A binder for this site on PmgR, a protein from Enterobacteriaceae, had to meet very different kinds of chemistry at once: positively charged arginines, a helical face mixing nonpolar and polar side chains, and a loop with exposed backbone. All structures and binding effects described here were computed rather than measured.

Target sequence: MWPFRRKYHYWLITFVTPTGGIRHVITRYRNKRLTLARILQAAIGEGLDTNCVVLPPSYLGKMTEAQANTEL

Starting minibinder, 85 residues: MSRREEEAEEEALVEELMDIKDEMEMGGPEDAERIYRKFQRALARFARMRGASPAAIREVAELSRQMDILYIYVYFGLFSLHIAQ

In the starting model, acidic residues on binder helix 1 paired with target Arg30 and Arg38. Helix 3 lay against target Ala37, Leu40, Gln41 and Ile44, and the binder's C-terminal loop ran alongside target Val54. This design served as the first running best, and every substitution below was made in the binder.

The first candidate combined p.Leu70Ala, p.Val74Glu and p.Phe79Gln, and was predicted to be a weaker hit than the running best. The original side chains, on helix 3 and the following loop, had together covered target Ala37, Leu40, Gln41, Ile44 and Thr50. The candidate could not be placed reliably, plausibly because smaller or polar groups suited this largely nonpolar surface poorly, though no single substitution could be blamed.

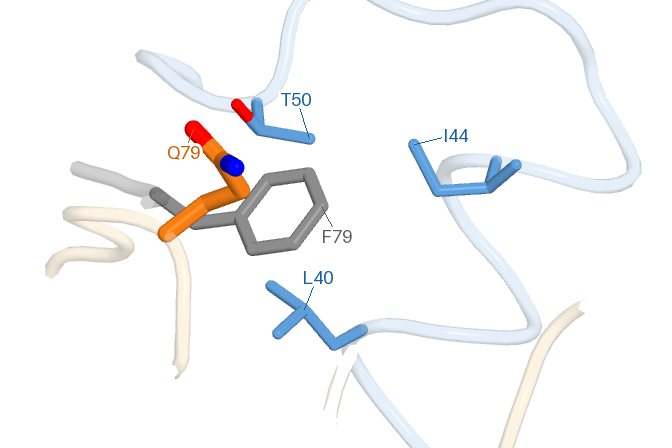
The p.Phe79Gln site with target Leu40, Ile44 and Thr50, showing the old side chain in gray, the new in orange and target residues in blue. In every panel, a dashed line is a polar contact in that particular model; only those that persist from model to model count as bonds in the text.

According to the prediction, p.Met26Phe made the binder worse at holding the target. Met26, on helix 1, had rested against target Arg33, whereas phenylalanine left the binding arrangement uncertain. A rigid ring may have fitted less easily than a flexible chain.

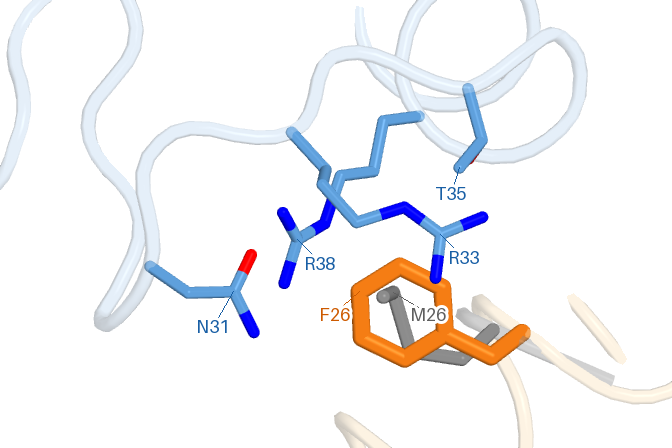
The p.Met26Phe site with target Asn31, Arg33, Thr35 and Arg38.

Once p.Met26Glu was introduced, the modelled interaction persisted essentially unaltered. Packing against target Arg33 gave way to salt bridges with Arg33 and Arg38 and a hydrogen bond to Asn31. The cost of stripping water from a carboxylate may have offset these attractions, and methionine stayed.

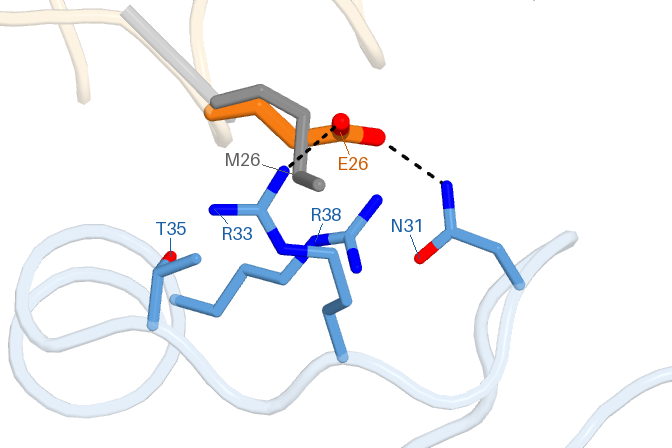
The p.Met26Glu site with target Asn31, Arg33, Thr35 and Arg38.

The substitution p.Leu78Ala led to approximate parity in predicted affinity and was not kept. Both side chains at this loop position only grazed target Thr50, so leucine's extra bulk apparently contributed little.

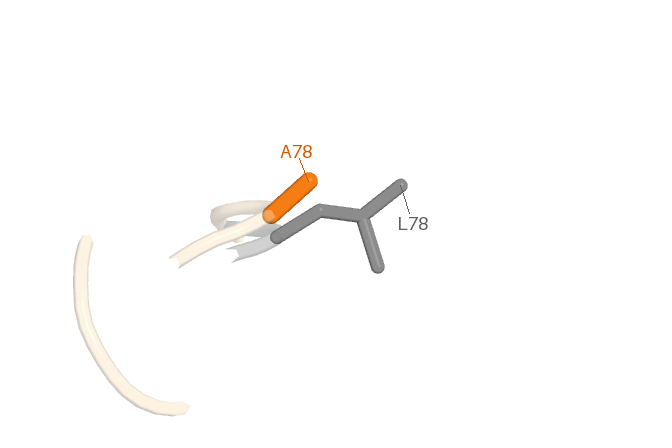
The p.Leu78Ala site, with no target residue close enough to draw.

The p.Leu13Arg candidate, set against the running best, was computed to be a roughly equivalent binder and was set aside. Neither residue at this helix 1 position engaged the target steadily, which probably explained why the added charge mattered little.

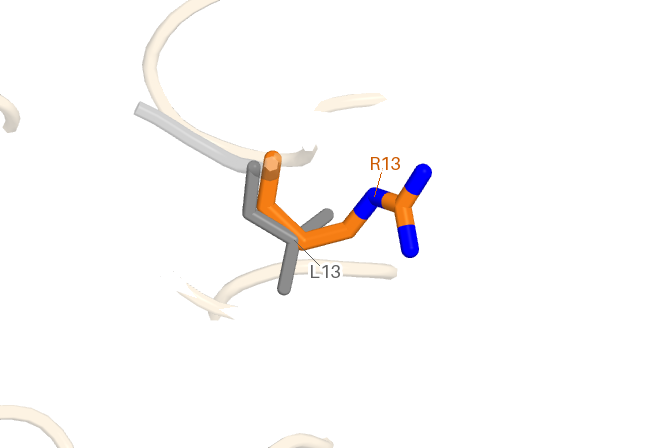
The p.Leu13Arg site, with no target residue in drawing range.

With p.Glu10Arg, the binder was a comparable predicted hit, leaving the running best unchanged. This helix 1 position had no lasting target contact with either charge. Elsewhere, binder Met18 lost its packing and Glu59 its salt bridge with target Arg6, suggesting that those contacts were dispensable.

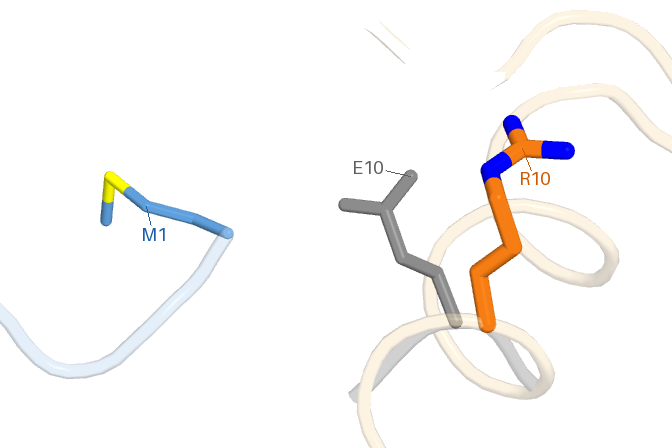
The p.Glu10Arg site with target Met1.

The prediction for p.Met26Trp was a poorer hold on the target. Methionine's contact with target Arg33 was replaced by no dependable arrangement at all. Taken with phenylalanine and the tolerated glutamate, this suggested that the position disfavored bulky aromatic rings.

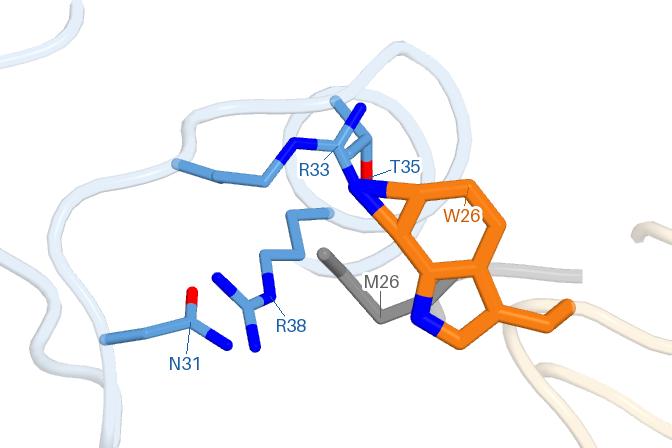
The p.Met26Trp site with target Asn31, Arg33, Thr35 and Arg38.

After p.Leu81Trp, the computed interaction remained about as strong, and leucine was retained. In the binder's loop, Leu81 had lain against target Leu40 and Val54, while tryptophan leaned on Thr50 instead. The loop seemingly exchanged one packing arrangement for another of similar worth.

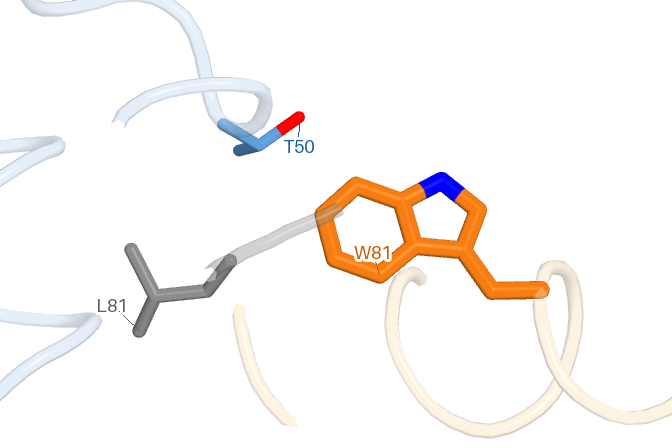
The p.Leu81Trp site with target Thr50, the old binder overlaid on the new pose.

The substitution p.Ile69Gln produced a gain in predicted affinity. On helix 3, isoleucine had packed against target Gln41 and Ile44, whereas glutamine hydrogen-bonded to Gln41. An amide can satisfy another amide as a hydrocarbon cannot, a likely reason for the gain. Binder Met18 also acquired a backbone hydrogen bond to target Arg30, while it and Glu59 lost contact with target Arg6. This candidate became the running best.

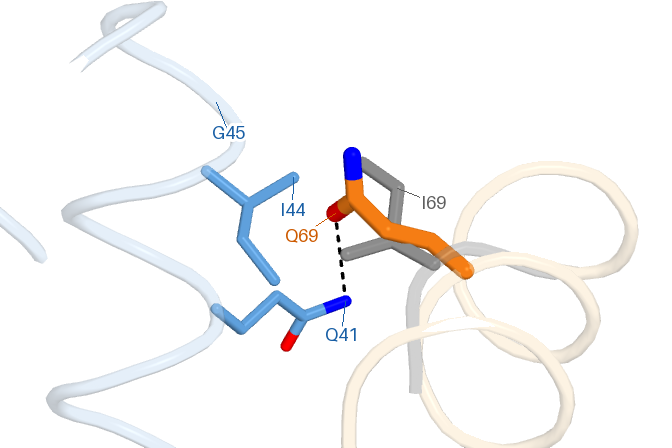
The p.Ile69Gln site with target Gln41, Ile44 and Gly45.

The candidate carrying p.Asp22Glu, p.Met26Gln and p.Gln69Leu, set against that design, was predicted to be a far weaker binder and had no trustworthy placement. Binder Asp22 had formed salt bridges with target Arg30 and Arg38, Met26 had touched target Arg33, and Gln69 had bonded to target Gln41. Because helices 1 and 3 were disturbed together, the loss could not be apportioned.

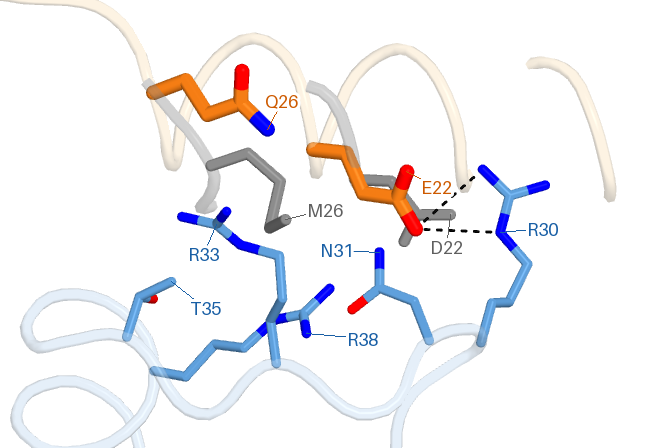
The p.Asp22Glu and p.Met26Gln sites with target Arg30, Asn31, Arg33, Thr35 and Arg38.

The binder with p.Tyr71Phe was a weaker predicted hit. Neither ring on helix 3 contacted the target steadily. Yet binder Val74 lost its packing with target Leu40, and binder Tyr75 with target Ala37, while binder Leu81 reached target Ile39. Removing the hydroxyl may have altered how the helix sat.

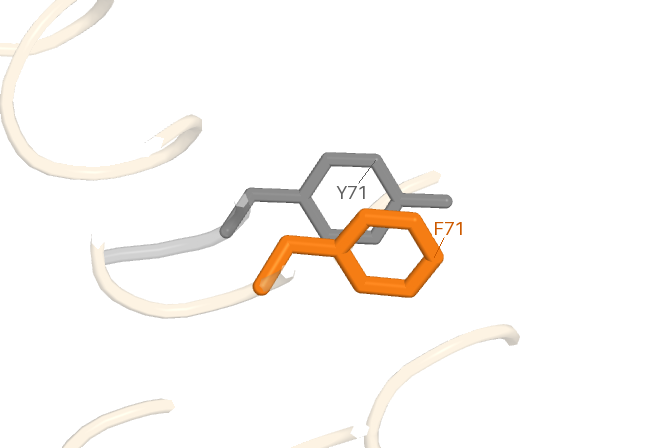
The p.Tyr71Phe site, with no target residue near enough to show.

Tried in the Gln69 background, p.Met26Phe made the binder worse at holding the target in the prediction. Where methionine had met target Arg33, phenylalanine again yielded no reliable complex, reinforcing the inference that a ring fitted poorly.

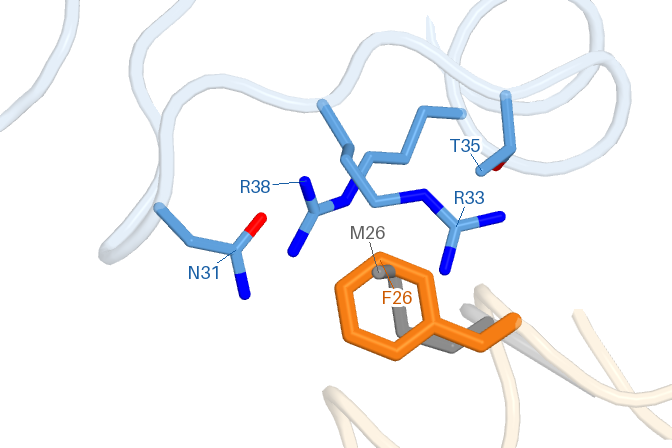
The p.Met26Phe site beside target Asn31, Arg33, Thr35 and Arg38.

Once p.His82Gln was introduced, the modelled binding strength barely moved, and the substitution was not adopted. In the running best, loop residue His82 lacked steady contact, although it had bonded to the backbone of target Val54 in the starting model. Glutamine packed against target Val53 and made backbone-to-backbone hydrogen bonds with Cys52 and Val54. Why these brought no benefit was unclear.

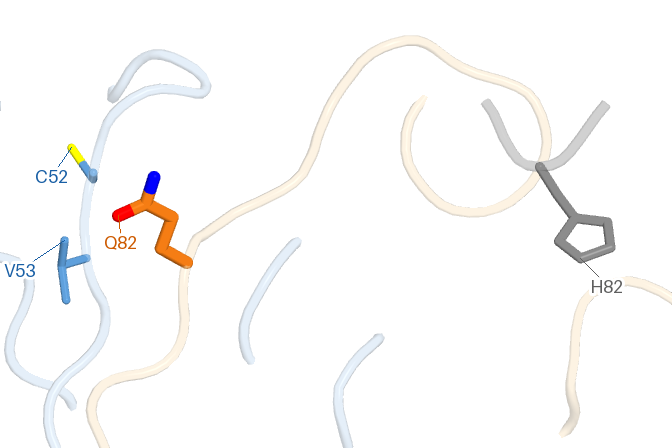
The p.His82Gln site with target Cys52 and Val53, the old binder overlaid on the new pose.

Combining p.Met26Phe, p.Phe46Tyr and p.His82Gln gave a loss of predicted affinity. Of the original residues, only Met26 had a steady target partner, Arg33, while Phe46 on helix 2 and His82 had none. The candidate could not be positioned with confidence, echoing p.Met26Phe alone, although the other substitutions could have contributed.

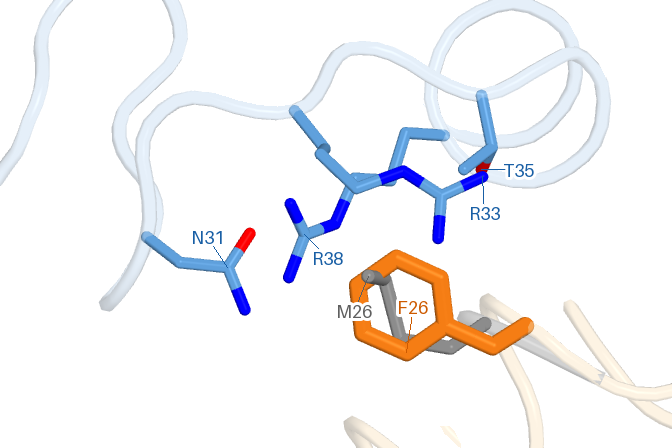
The p.Met26Phe site amid target Asn31, Arg33, Thr35 and Arg38.

The p.Glu15Trp candidate was expected to be a weaker binder than the running best. On helix 1, Glu15 had formed salt bridges with target Arg6 and Arg30. Tryptophan packed against those arginines and target Trp2, which binder Val14 now also touched. Added packing apparently could not replace charge pairing.

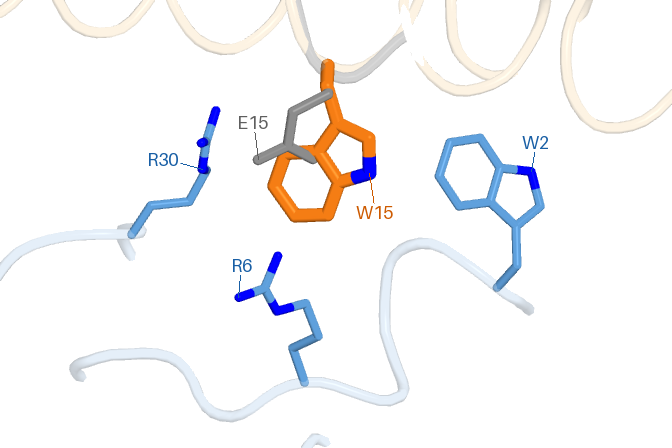
The p.Glu15Trp site with target Trp2, Arg6 and Arg30.

The binder with p.Phe76Ser, p.His82Gln and p.Ile83Val was a stronger predicted hit and became the running best. None of these loop positions had been in steady contact in the preceding best. Ser76 remained free, but Gln82 made a backbone-to-backbone hydrogen bond with target Val54, and Val83 nestled against that same residue. Binder Met26 gained contact with target Asn31, while binder Met18 lost its backbone bond to target Arg30. Better seating of the loop was a plausible cause, but no substitution could take sole credit.

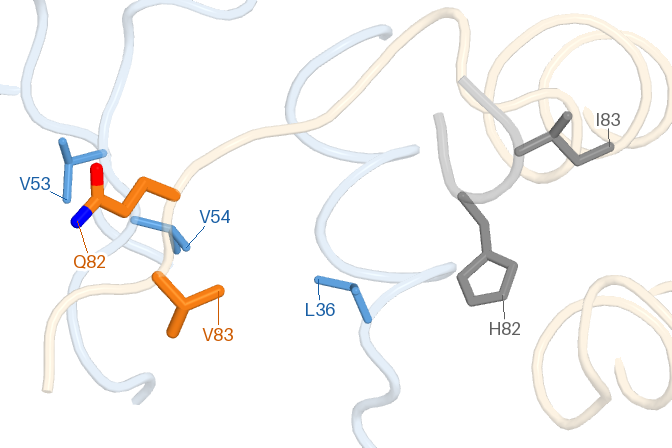
The p.His82Gln and p.Ile83Val sites with target Leu36, Val53 and Val54, the old binder overlaid on the new pose.

According to the prediction, p.Glu62Arg made the binder better at holding the target, and it was carried forward. Glu62 on helix 3 had lacked a steady partner, and arginine lay near target Arg28, where like charges would ordinarily repel. Binder Met26 shifted from target Asn31 to Thr35, and binder Gln66 lost a backbone hydrogen bond to target Gln41. These contacts did not explain the improvement.

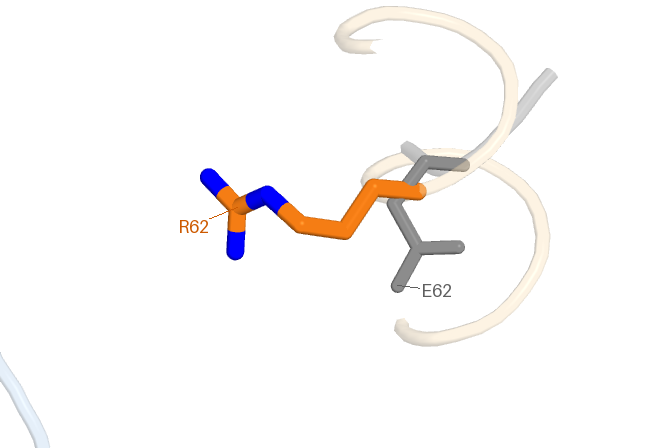
The p.Glu62Arg site, with no target residue close enough to draw.

With p.Leu70Ile in place, the computed interaction persisted at about the same strength, so leucine stayed. Leu70 on helix 3 had touched target Ala37 and Gln41, while its isomer touched only Gln41. Similar nonpolar bulk seemed sufficient.

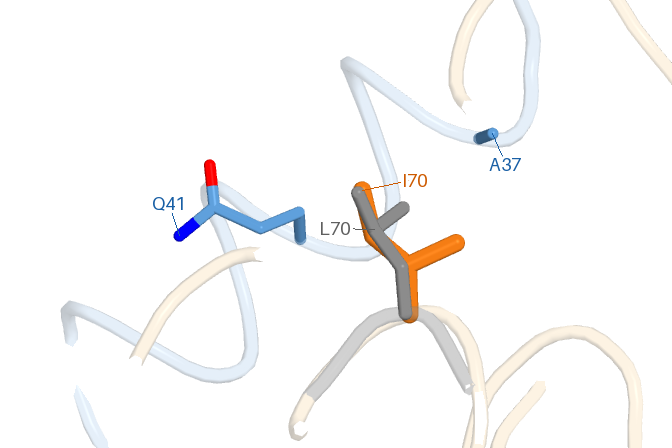
The p.Leu70Ile site with target Ala37 and Gln41.

The p.Gln69Leu candidate, set against the running best, was predicted to be a far weaker binder and was discarded. Leucine preserved the packing that Gln69 by then made with target Ile44, but could not hydrogen-bond to Gln41. Binder Gln66 regained its backbone bond to target Gln41 without rescuing the result. Like the earlier comparison with isoleucine, this pointed to the value of the side-chain amide.

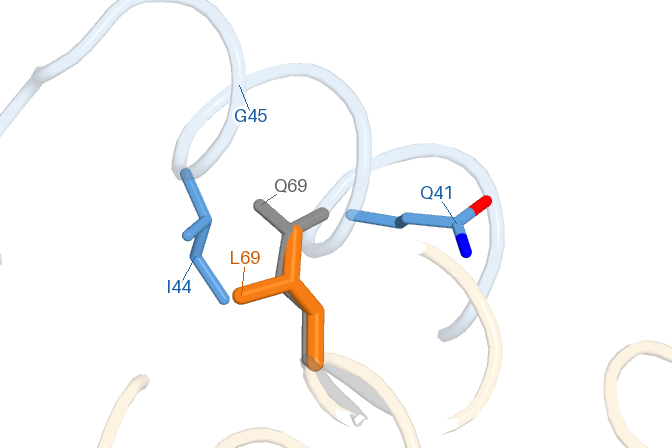
The p.Gln69Leu site with target Gln41, Ile44 and Gly45.

The overall best design carried p.Glu62Arg, p.Ile69Gln, p.Phe76Ser, p.His82Gln and p.Ile83Val. It was predicted to bind far better than the starting design, and its interface was modelled with confidence.

Final sequence: MSRREEEAEEEALVEELMDIKDEMEMGGPEDAERIYRKFQRALARFARMRGASPAAIREVARLSRQMDQLYIYVYSGLFSLQVAQ

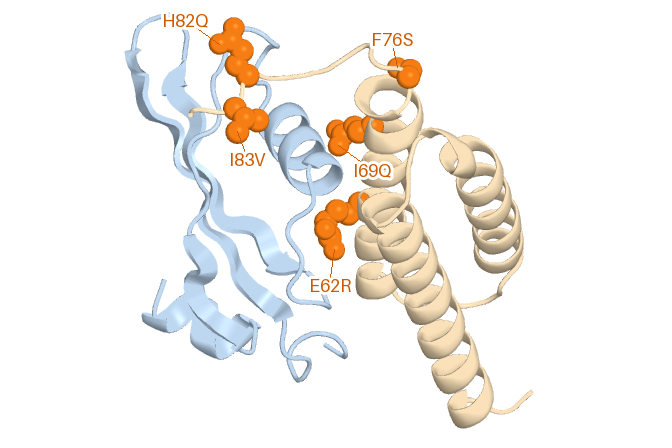
The whole final complex, with the target in pale blue, the binder in pale orange and side chains differing from the start as orange spheres.

Overall, the predictions favored an acidic face on binder helix 1, with Glu15, Asp19, Asp22 and Glu25 meeting target Arg6, Arg30 and Arg38, and a flexible methionine or glutamate at position 26. On helix 3, they favored glutamine at position 69 as a hydrogen-bonding partner for target Gln41. Arginine at position 62 was also preferred, for unexplained reasons.

The favored design kept nonpolar side chains at binder positions 70, 74, 79 and 81 over the surface around target Ala37, Leu40 and Ile44. Its loop paired the backbone of Gln82 and Ala84 with target Val54, with binder Val83 packed alongside. The predictions disfavored aromatic rings at binder position 26, tryptophan in place of Glu15, leucine at 69, removal of the Tyr71 hydroxyl, and stripping nonpolar bulk from positions 70, 74 and 79 together.